The starting design is an 89-residue minibinder that lays its second and third helices against a DUF3189 family protein from Alkaliphilus. Every structure here, and every change in binding, comes from prediction and not from measurement.

The target sequence is: MKIIYIFRNNDYAAILAAYIHLKINIPPNLEQAPLKKMKLYYMGVDEEQRQVYLLKYSMKKHILMNILHGVGNIFNEGIRIIELKRFDGFLNNVYARYTNQYKMKKYRKELEDYIHENNL

The starting binder sequence is: MSKYKKLAKKVVKTAEKFRRKGGNSPAAAKFFKQFRKDLEELAELIEKAAEDPDDRDDRDEVEEEFDDEYKERAEFIQDLIKEFPKRKR

Backbone model:
């Protein structure tokens, strides 16, 4: 089983989602090199033995879905795709680094709740 | 066009190689059919752009966009085919 977080813009949100999903401690100053588009980043294995990936995509979403599900089907691999949606377009990493700690806590809690709702 | 056909053949050949190793798969046949349709759609867009007499300068730009998108899709599919076989650790 592979869990793939897909997003277009917000690298910070994607990395944070993987840390929350994998239950990795989040450092106060989470810094990472920018994620390359159309590259599958392996983040680890969760407690349910599902492999967790990040994918920053730049193609049309329906074509991406066809490719991911199609290749998954070729290898009999269960694929679950999790879109970051509003977290991808939410006020960005700049806001998180420069502004209100309350907004940052709320953002992280909402992302955590979102992951719980989708992490079956 | 021969460059794009060559790259498409590489991607299809790689996926067929994995299909043969995993046995027969209707899922692989469906994937190749859909992938071929997607490539034909891109080729048609290029042909339409090349037929516009007012946009000769844009032809090179359209061909570059097609080459980049096609290469990106092919490389991504190759990366998936390498990654999706189960990791056993």
């Amino acid at each position: 089983m592979k869990i793939i977080y897909i997003f277009r813009n917000n690298d910070y949100a994607a990395i944070l989602a993987a840390y929350i999903h994998l239950k990795i401690n989040i450092p106060p100053n989470l810094e990472q090199a920018p994620l390359k588009k159309m590259k599958l980043y392996y983040m680890g294995v969760d407690e349910e033995q599902r492999q967790v990936y990040l994918l920053k995509y730049s193609m049309k979403k329906h074509i991406l879905m066809n490719i991911l599900h199609g290749v998954g089907n070729i290898f009999n691999e269960g694929i679950r795709i999790i879109e970051l949606k509003r977290f991808d377009g939410f006020l960005n990493n700049v806001y998180a680094r420069y502004t209100n700690q309350y907004k940052m806590k709320k953002y992280r809690k909402e992302l955590e709740d979102y992951i719980h709702e989708n992490n079956l | 066009m021969s460059k794009y056909k060559k790259l498409a053949k590489k991607v299809v050949k790689t996926a067929e190689k994995f299909r043969r190793k995993g046995g027969n798969s209707p899922a692989a046949a469906k994937f190749f059919k859909q992938f071929r349709k997607d490539l034909e759609e891109l080729a048609e867009l290029i042909e339409k752009a090349a037929e516009d007499p007012d946009d000769r300068d844009d032809r090179d730009e359209v061909e570059e966009e097609f080459d980049d998108e096609y290469k990106e899709r092919a490389e991504f599919i190759q990366d998936l085919i390498k990654e999706f076989p189960k990791r056993k650790r």

The site centers on a target helix bearing Ile67, Leu68, Val71, Ile74 and Phe75. Binder Phe31, on helix 2, covers one flank, while Phe76 and Leu80 on helix 3 and Phe84 in the following loop cover the other. At the rim, binder Glu72 and Glu83 hydrogen-bond to target Ser58 and Tyr53. Each round edits the template, the best design so far, and is compared with it. Edited positions always belong to the binder.

The first round makes Phe76→Glu, and the variant is expected to be a weaker binder. The phenylalanine sits among target Met38, Leu55, Leu64, Ile67 and Leu68; with glutamate, no reliable complex is predicted. Burying a carboxylate among nonpolar side chains probably costs hydration and offers nothing in return. The template stays.

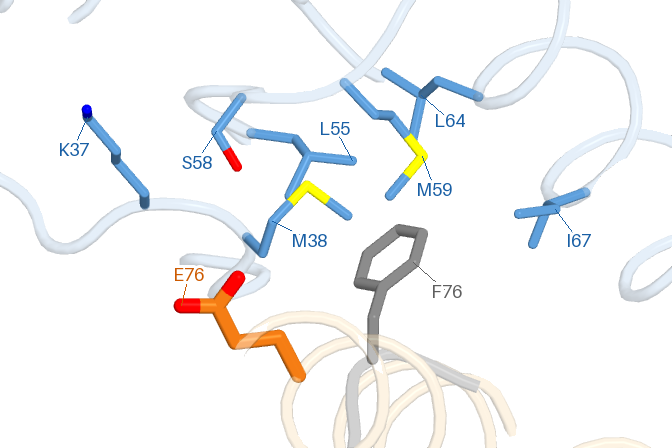
Phe76→Glu near target Met38, Leu55, Leu64 and Ile67, with the old side chain gray, the new one orange and target residues blue. Only one of the repeated predictions is pictured each time, with dashes for its possible hydrogen bonds; the text goes by what most predictions agree on, which may be fewer bonds.

With Ile81→Tyr, on helix 3, the design is expected to be a much stronger binder. Isoleucine reaches only target Phe75, whereas tyrosine also meets Val71 and Ile74. The larger ring plausibly covers more of this nonpolar patch. Nearby contacts shift too, and the backbone of binder Lys86 gains a hydrogen bond to target Lys2. This design becomes the template.

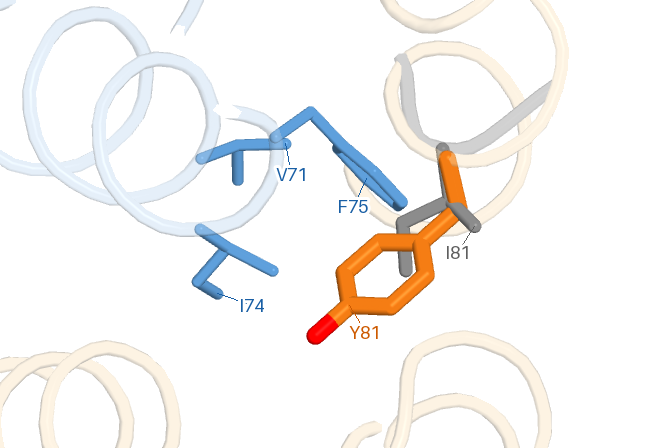
Ile81→Tyr beside target Val71, Ile74 and Phe75.

Arg20→Pro, in a loop, leaves predicted binding about the same. Arginine has no lasting contact, and proline rests against target Phe75. Binder Tyr81 meanwhile loses target Ile74, so gains and losses may cancel. The edit is not kept.

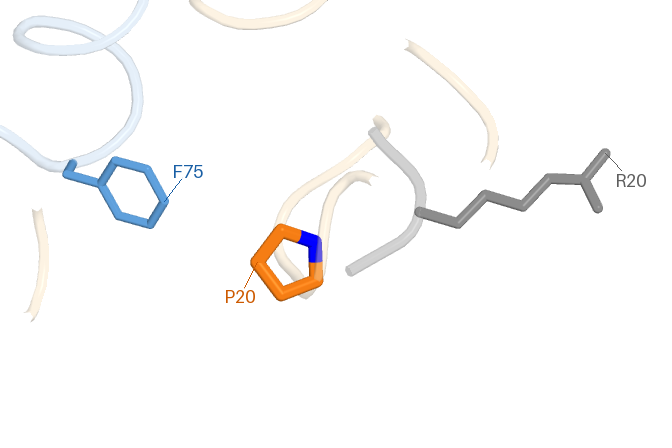
Arg20→Pro near target Phe75, with the old binder laid onto the new pose.

The next round, Leu80→Asn, is expected to give a far weaker binder. Leucine fits between target Leu40, Leu68 and Val71, and without it the complex cannot be modelled with confidence. Asparagine is similar in size, but its amide needs hydrogen-bond partners that these side chains cannot supply. Leu80 remains.

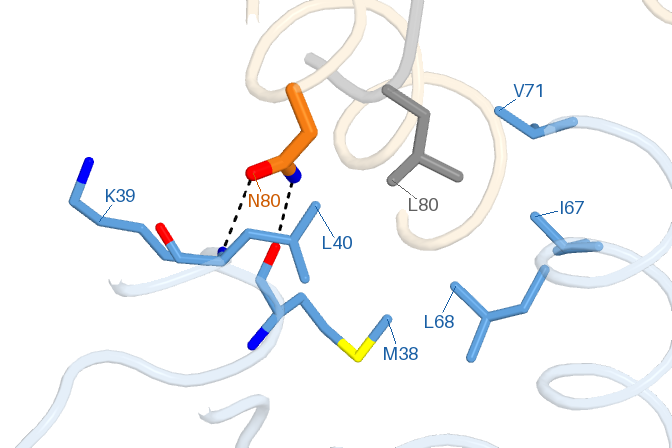
Leu80→Asn among target Leu40, Leu68 and Val71.

Phe76→Tyr, Glu83→Ile and Pro85→Asp together are expected to make a much weaker binder. Tyr76 keeps target Met38 and Leu55 but loses Leu64, Ile67 and Leu68, perhaps because its hydroxyl suits the pocket poorly. Ile83 cannot hydrogen-bond to target Tyr53, and Asp85 brings a charge against target Phe75. Any of these could contribute, and none is kept.

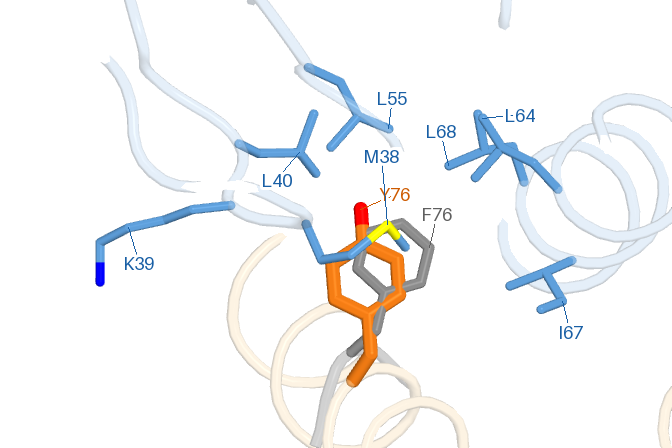
Phe76→Tyr among target Met38, Leu55, Leu64, Ile67 and Leu68.

Arg87→Gln, in the binder's tail, is expected to bind about as well as the template. Arginine only grazes target Gln51; glutamine forms a backbone hydrogen bond with it and another hydrogen bond with target Glu77. Bonds at an exposed edge compete with water, which may explain why they add so little. The template stands.

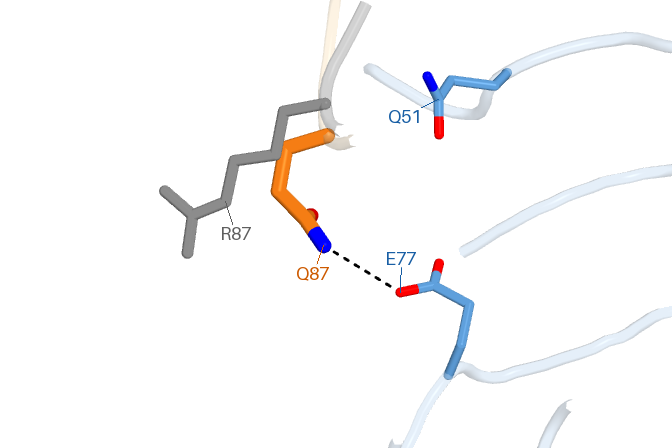
Arg87→Gln beside target Gln51 and Glu77.

A variant combining Phe31→Tyr, Arg73→Phe and Leu80→Val is expected to be a far weaker binder. In the template, Phe31 covers target Ile67, Gly70, Val71 and Ile74, Arg73 lies against target Met59, and Leu80 fills its pocket. The variant has no dependable docked structure. An added hydroxyl at 31 or a cavity at 80 could be responsible, but the edits cannot be separated, and all are dropped.

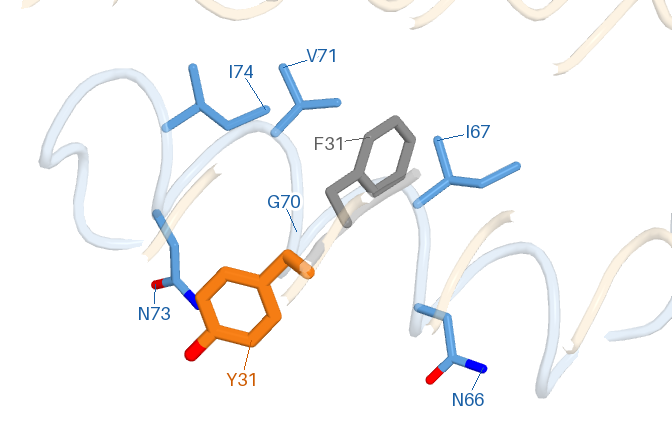
Phe31→Tyr near target Ile67, Gly70, Val71 and Ile74, with the variant laid onto the earlier design's pose.

Ala27→Val, Phe35→Gln and Glu72→Arg yield what is expected to be a weaker binder. Val27 adds target Asn73 to alanine's contact with Ile74. However, Gln35 only brushes target Asn66 and Ile67, where phenylalanine sat firmly on Ile67, and Arg72 gives up the bond to target Ser58. Lost nonpolar cover at 35 is one plausible cause. The template is unchanged.

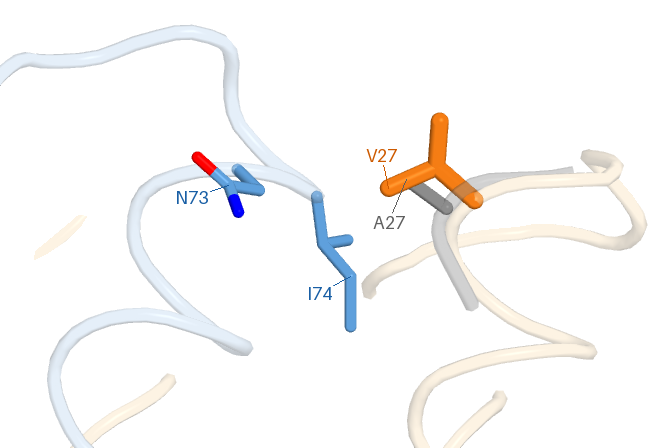
Ala27→Val beside target Asn73 and Ile74.

The design carrying Arg20→Pro, Leu45→Glu and Arg73→Ile is expected to be a stronger binder. Pro20 again meets target Phe75. On helix 2, Glu45 forms a salt bridge with target Lys60, where leucine had no steady partner. Ile73 keeps the contact with target Met59 using a wholly nonpolar side chain. Since proline alone made little difference, the gain probably involves the other edits or the combination. All three enter the template.

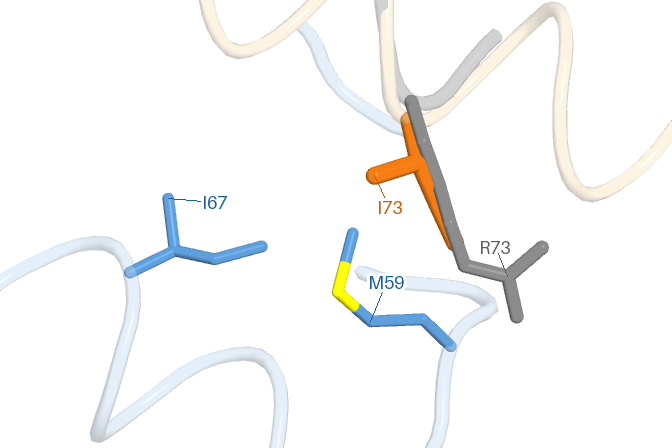
Arg73→Ile near target Met59 and Ile67.

Glu72→Lys produces no real change in predicted binding. Lysine loses the hydrogen bond to target Ser58 and finds no replacement. That this charge reversal is tolerated suggests the bond is worth little. The edit is set aside.

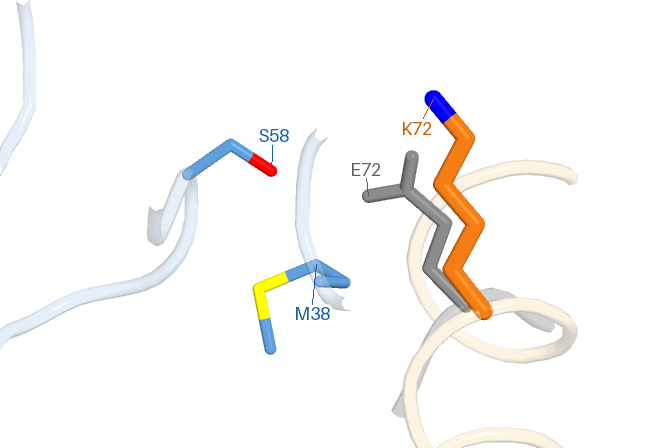
Glu72→Lys near target Met38 and Ser58.

With Glu40→Asp and Glu72→Leu, the variant is expected to be a stronger binder. Position 40 has no steady target contact before or after, and Leu72 trades the hydrogen bond for a light touch on target Met38 and Ser58. These contacts hardly explain the gain, but others shift. Binder Arg19 reaches target Ile74, binder Asn24 makes a backbone-to-backbone hydrogen bond with that same residue, and binder Glu83 gains a backbone bond to target Lys2. Binder Tyr81 leaves target Phe75. Both edits are carried forward.

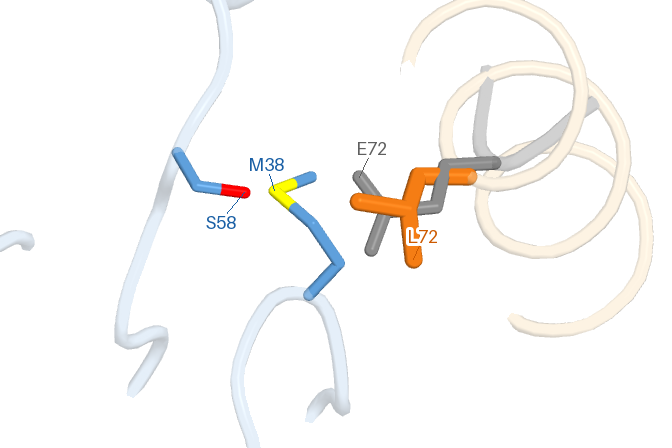
Glu72→Leu near target Met38 and Ser58.

Asn24→Asp, Glu83→Asp and Pro85→Ala are expected to make a weaker binder. Asp24 loses the backbone bond to target Ile74, and binder Arg19 comes away as well. Asp83 still hydrogen-bonds to target Tyr53 but no longer to Lys2, while Ala85 keeps proline's contact with target Phe75. The lost backbone bonds may account for the decline. The template is retained.

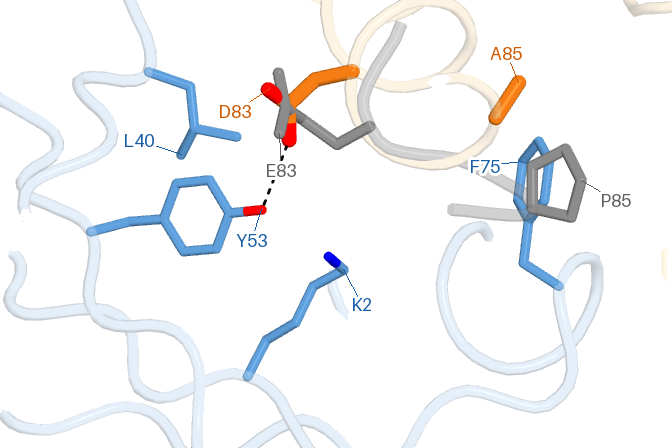
Glu83→Asp and Pro85→Ala near target Lys2, Leu40, Tyr53 and Phe75.

After Val62→Ile, on helix 3, predicted binding is essentially unchanged. Neither side chain makes a steady contact with the target, so the extra carbon presumably has nothing to offer the interface. Valine stays.

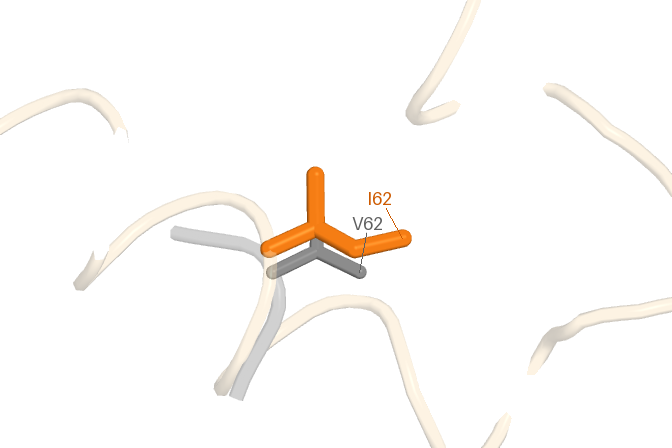
Val62→Ile, with no target residue close enough to be drawn.

Pairing Asn24→Asp with Arg89→Asn gives a design expected to be a weaker binder. Terminal Asn89 skims target Gln49 and Gln51, where arginine had no regular partner. Binder residues 19 and 24 again let go of target Ile74. A side-chain edit can break a backbone bond by reshaping its loop, and that may be happening here. Neither edit is adopted.

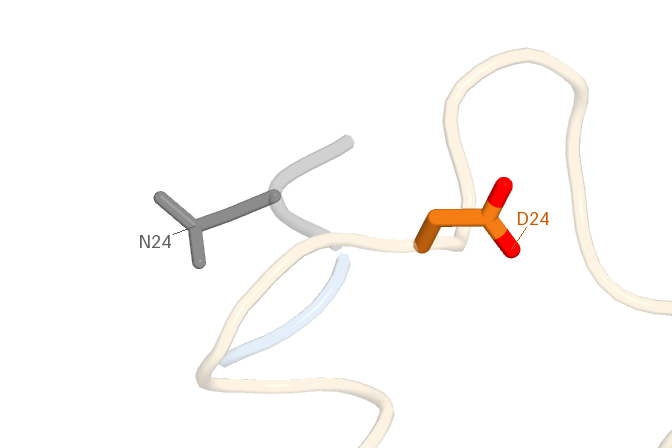
Asn24→Asp, with the old binder laid onto the new pose and no target residue near enough to be drawn.

A much weaker binder is expected from Ala27→Phe, Gln34→Asn and Ile73→Lys. Phe27 touches target Asn73 as well as Ile74, but its bulk may crowd a close approach that suits alanine. The shorter Asn34 no longer reaches target Asn66, and Lys73 puts a charge back beside target Met59. Their shares of the loss are unknown, and the template stays.

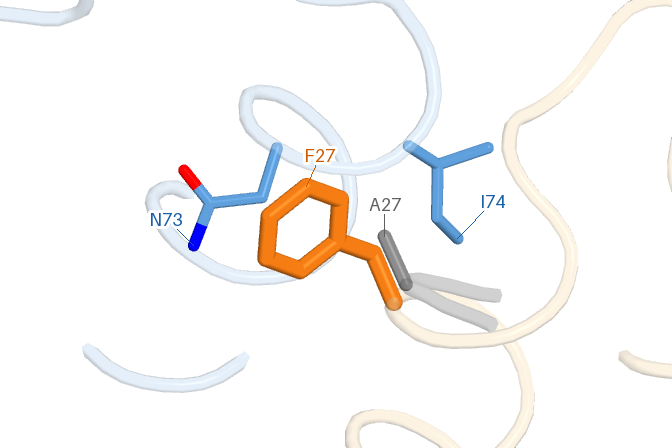
Ala27→Phe against target Asn73 and Ile74.

Ile77→Trp, Glu83→Met and Phe84→Trp are expected to produce a far weaker binder. Trp77 meets target Val71, where isoleucine only grazed Ile67. Trp84 keeps phenylalanine's partners and adds target Ile79 and a hydrogen bond to Glu77. Yet Met83 loses the bonds to target Tyr53 and Lys2, and binder Arg19 and Asn24 release target Ile74. The large rings may gain local contact at the expense of the overall fit. None is kept.

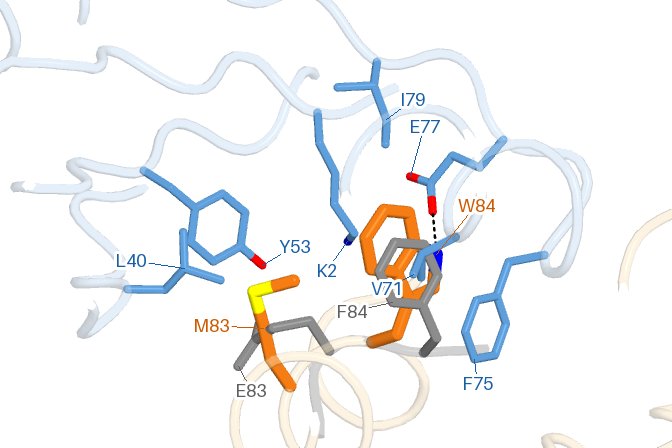
Phe84→Trp and Glu83→Met near target Lys2, Tyr53, Val71, Phe75 and Glu77.

Phe84→Tyr is expected to bind much as the template does. Either ring lies against target Lys2, Val71, Gly72, Phe75 and Glu77. This site has a polar edge, which probably accommodates the hydroxyl without rewarding it. Phenylalanine is retained.

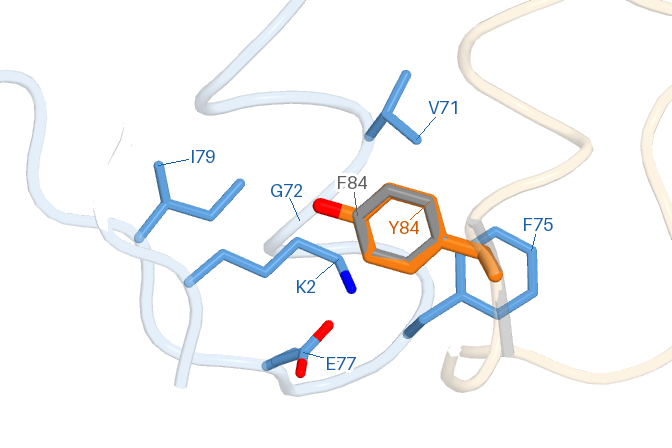
Phe84→Tyr among target Lys2, Val71, Gly72, Phe75 and Glu77.

With Asp38→Phe, Glu45→Asp and Glu83→Thr, the design is expected to be a much weaker binder. In the template, Asp38 touches target Ile63 and hydrogen-bonds to Asn66, Glu45 pairs with target Lys60, and Glu83 bonds to target Tyr53. No trustworthy complex emerges for the variant. A phenyl ring cannot replace aspartate's hydrogen bond, and the two shorter side chains may fall short of their partners. All three edits are discarded.

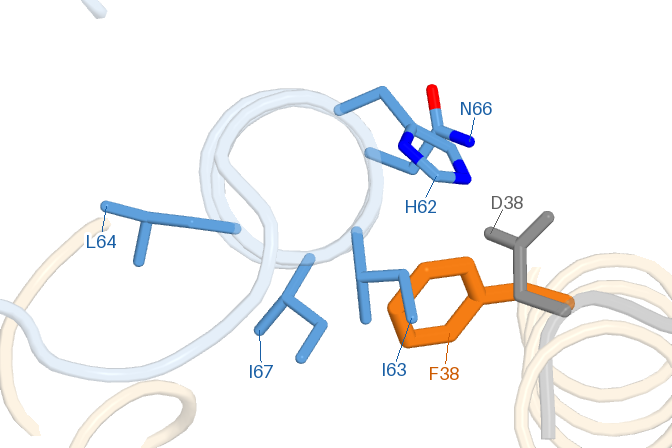
Asp38→Phe near target Ile63 and Asn66, with the variant laid onto the earlier design's pose.

Asn24→Asp with Glu65→Ala is expected to give a weaker binder. Position 65 has no steady target contact in either form, while the loop once more loses its hold on target Ile74. Every variant with Asp24 shows this loss and fares worse, which implicates that edit, although it is never tested alone. The template stands.

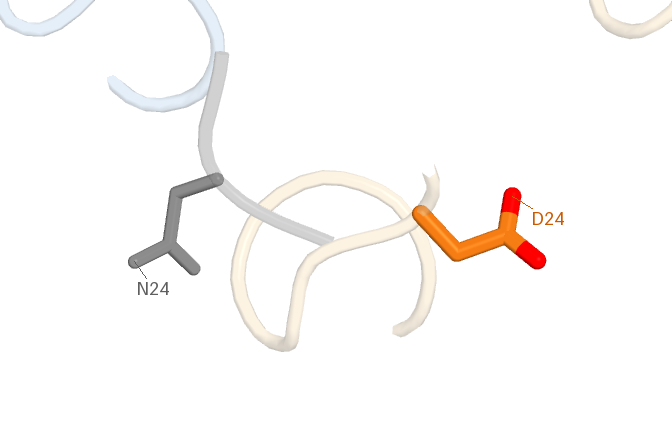
Asn24→Asp, the old binder laid onto the new pose, with no target residue close enough to be drawn.

The best design is therefore the template carrying Arg20→Pro, Glu40→Asp, Leu45→Glu, Glu72→Leu, Arg73→Ile and Ile81→Tyr. Its interface is modelled with confidence, and it is expected to be a far stronger binder than the starting design.

Its sequence is: MSKYKKLAKKVVKTAEKFRPKGGNSPAAAKFFKQFRKDLDELAEEIEKAAEDPDDRDDRDEVEEEFDDEYKLIAEFIQDLYKEFPKRKR

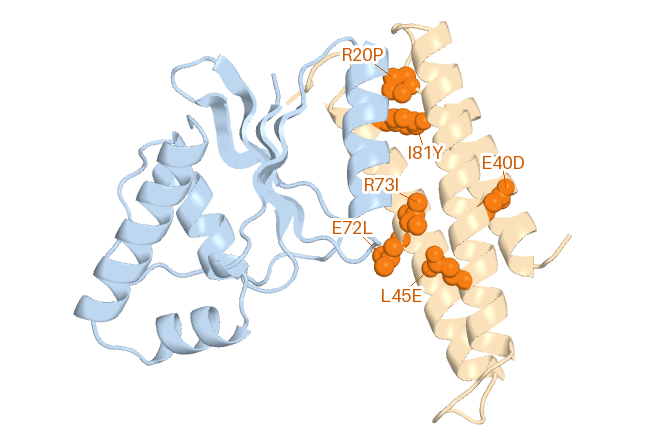
The whole final complex, with the target pale blue, the binder pale orange and side chains that differ from the start as orange spheres.

The predictions favor a binder that covers the target's Ile67-to-Phe75 stretch and the neighboring pocket with well-fitted nonpolar side chains. Binder Phe76 and Leu80 have the clearest support, since a charged or polar edit at either is enough to lower predicted binding. Phe31 and Phe35 cover the other flank, and position 84 accepts phenylalanine or tyrosine. Tyr81 gives the largest single predicted gain, though it has no firm target contact in the final model, so its role there is uncertain.

Around this core, the favored designs keep binder Asp38 for target Asn66, Glu45 for target Lys60, Glu83 for target Tyr53, and Asn24 for the backbone of target Ile74. They also have a small residue at 27 and nonpolar ones at 72 and 73. These preferences rest on combined edits and are less certain. The predictions argue against putting polar groups into the core, adding bulk where the fit is already close, and stripping the rim of its hydrogen-bonding groups.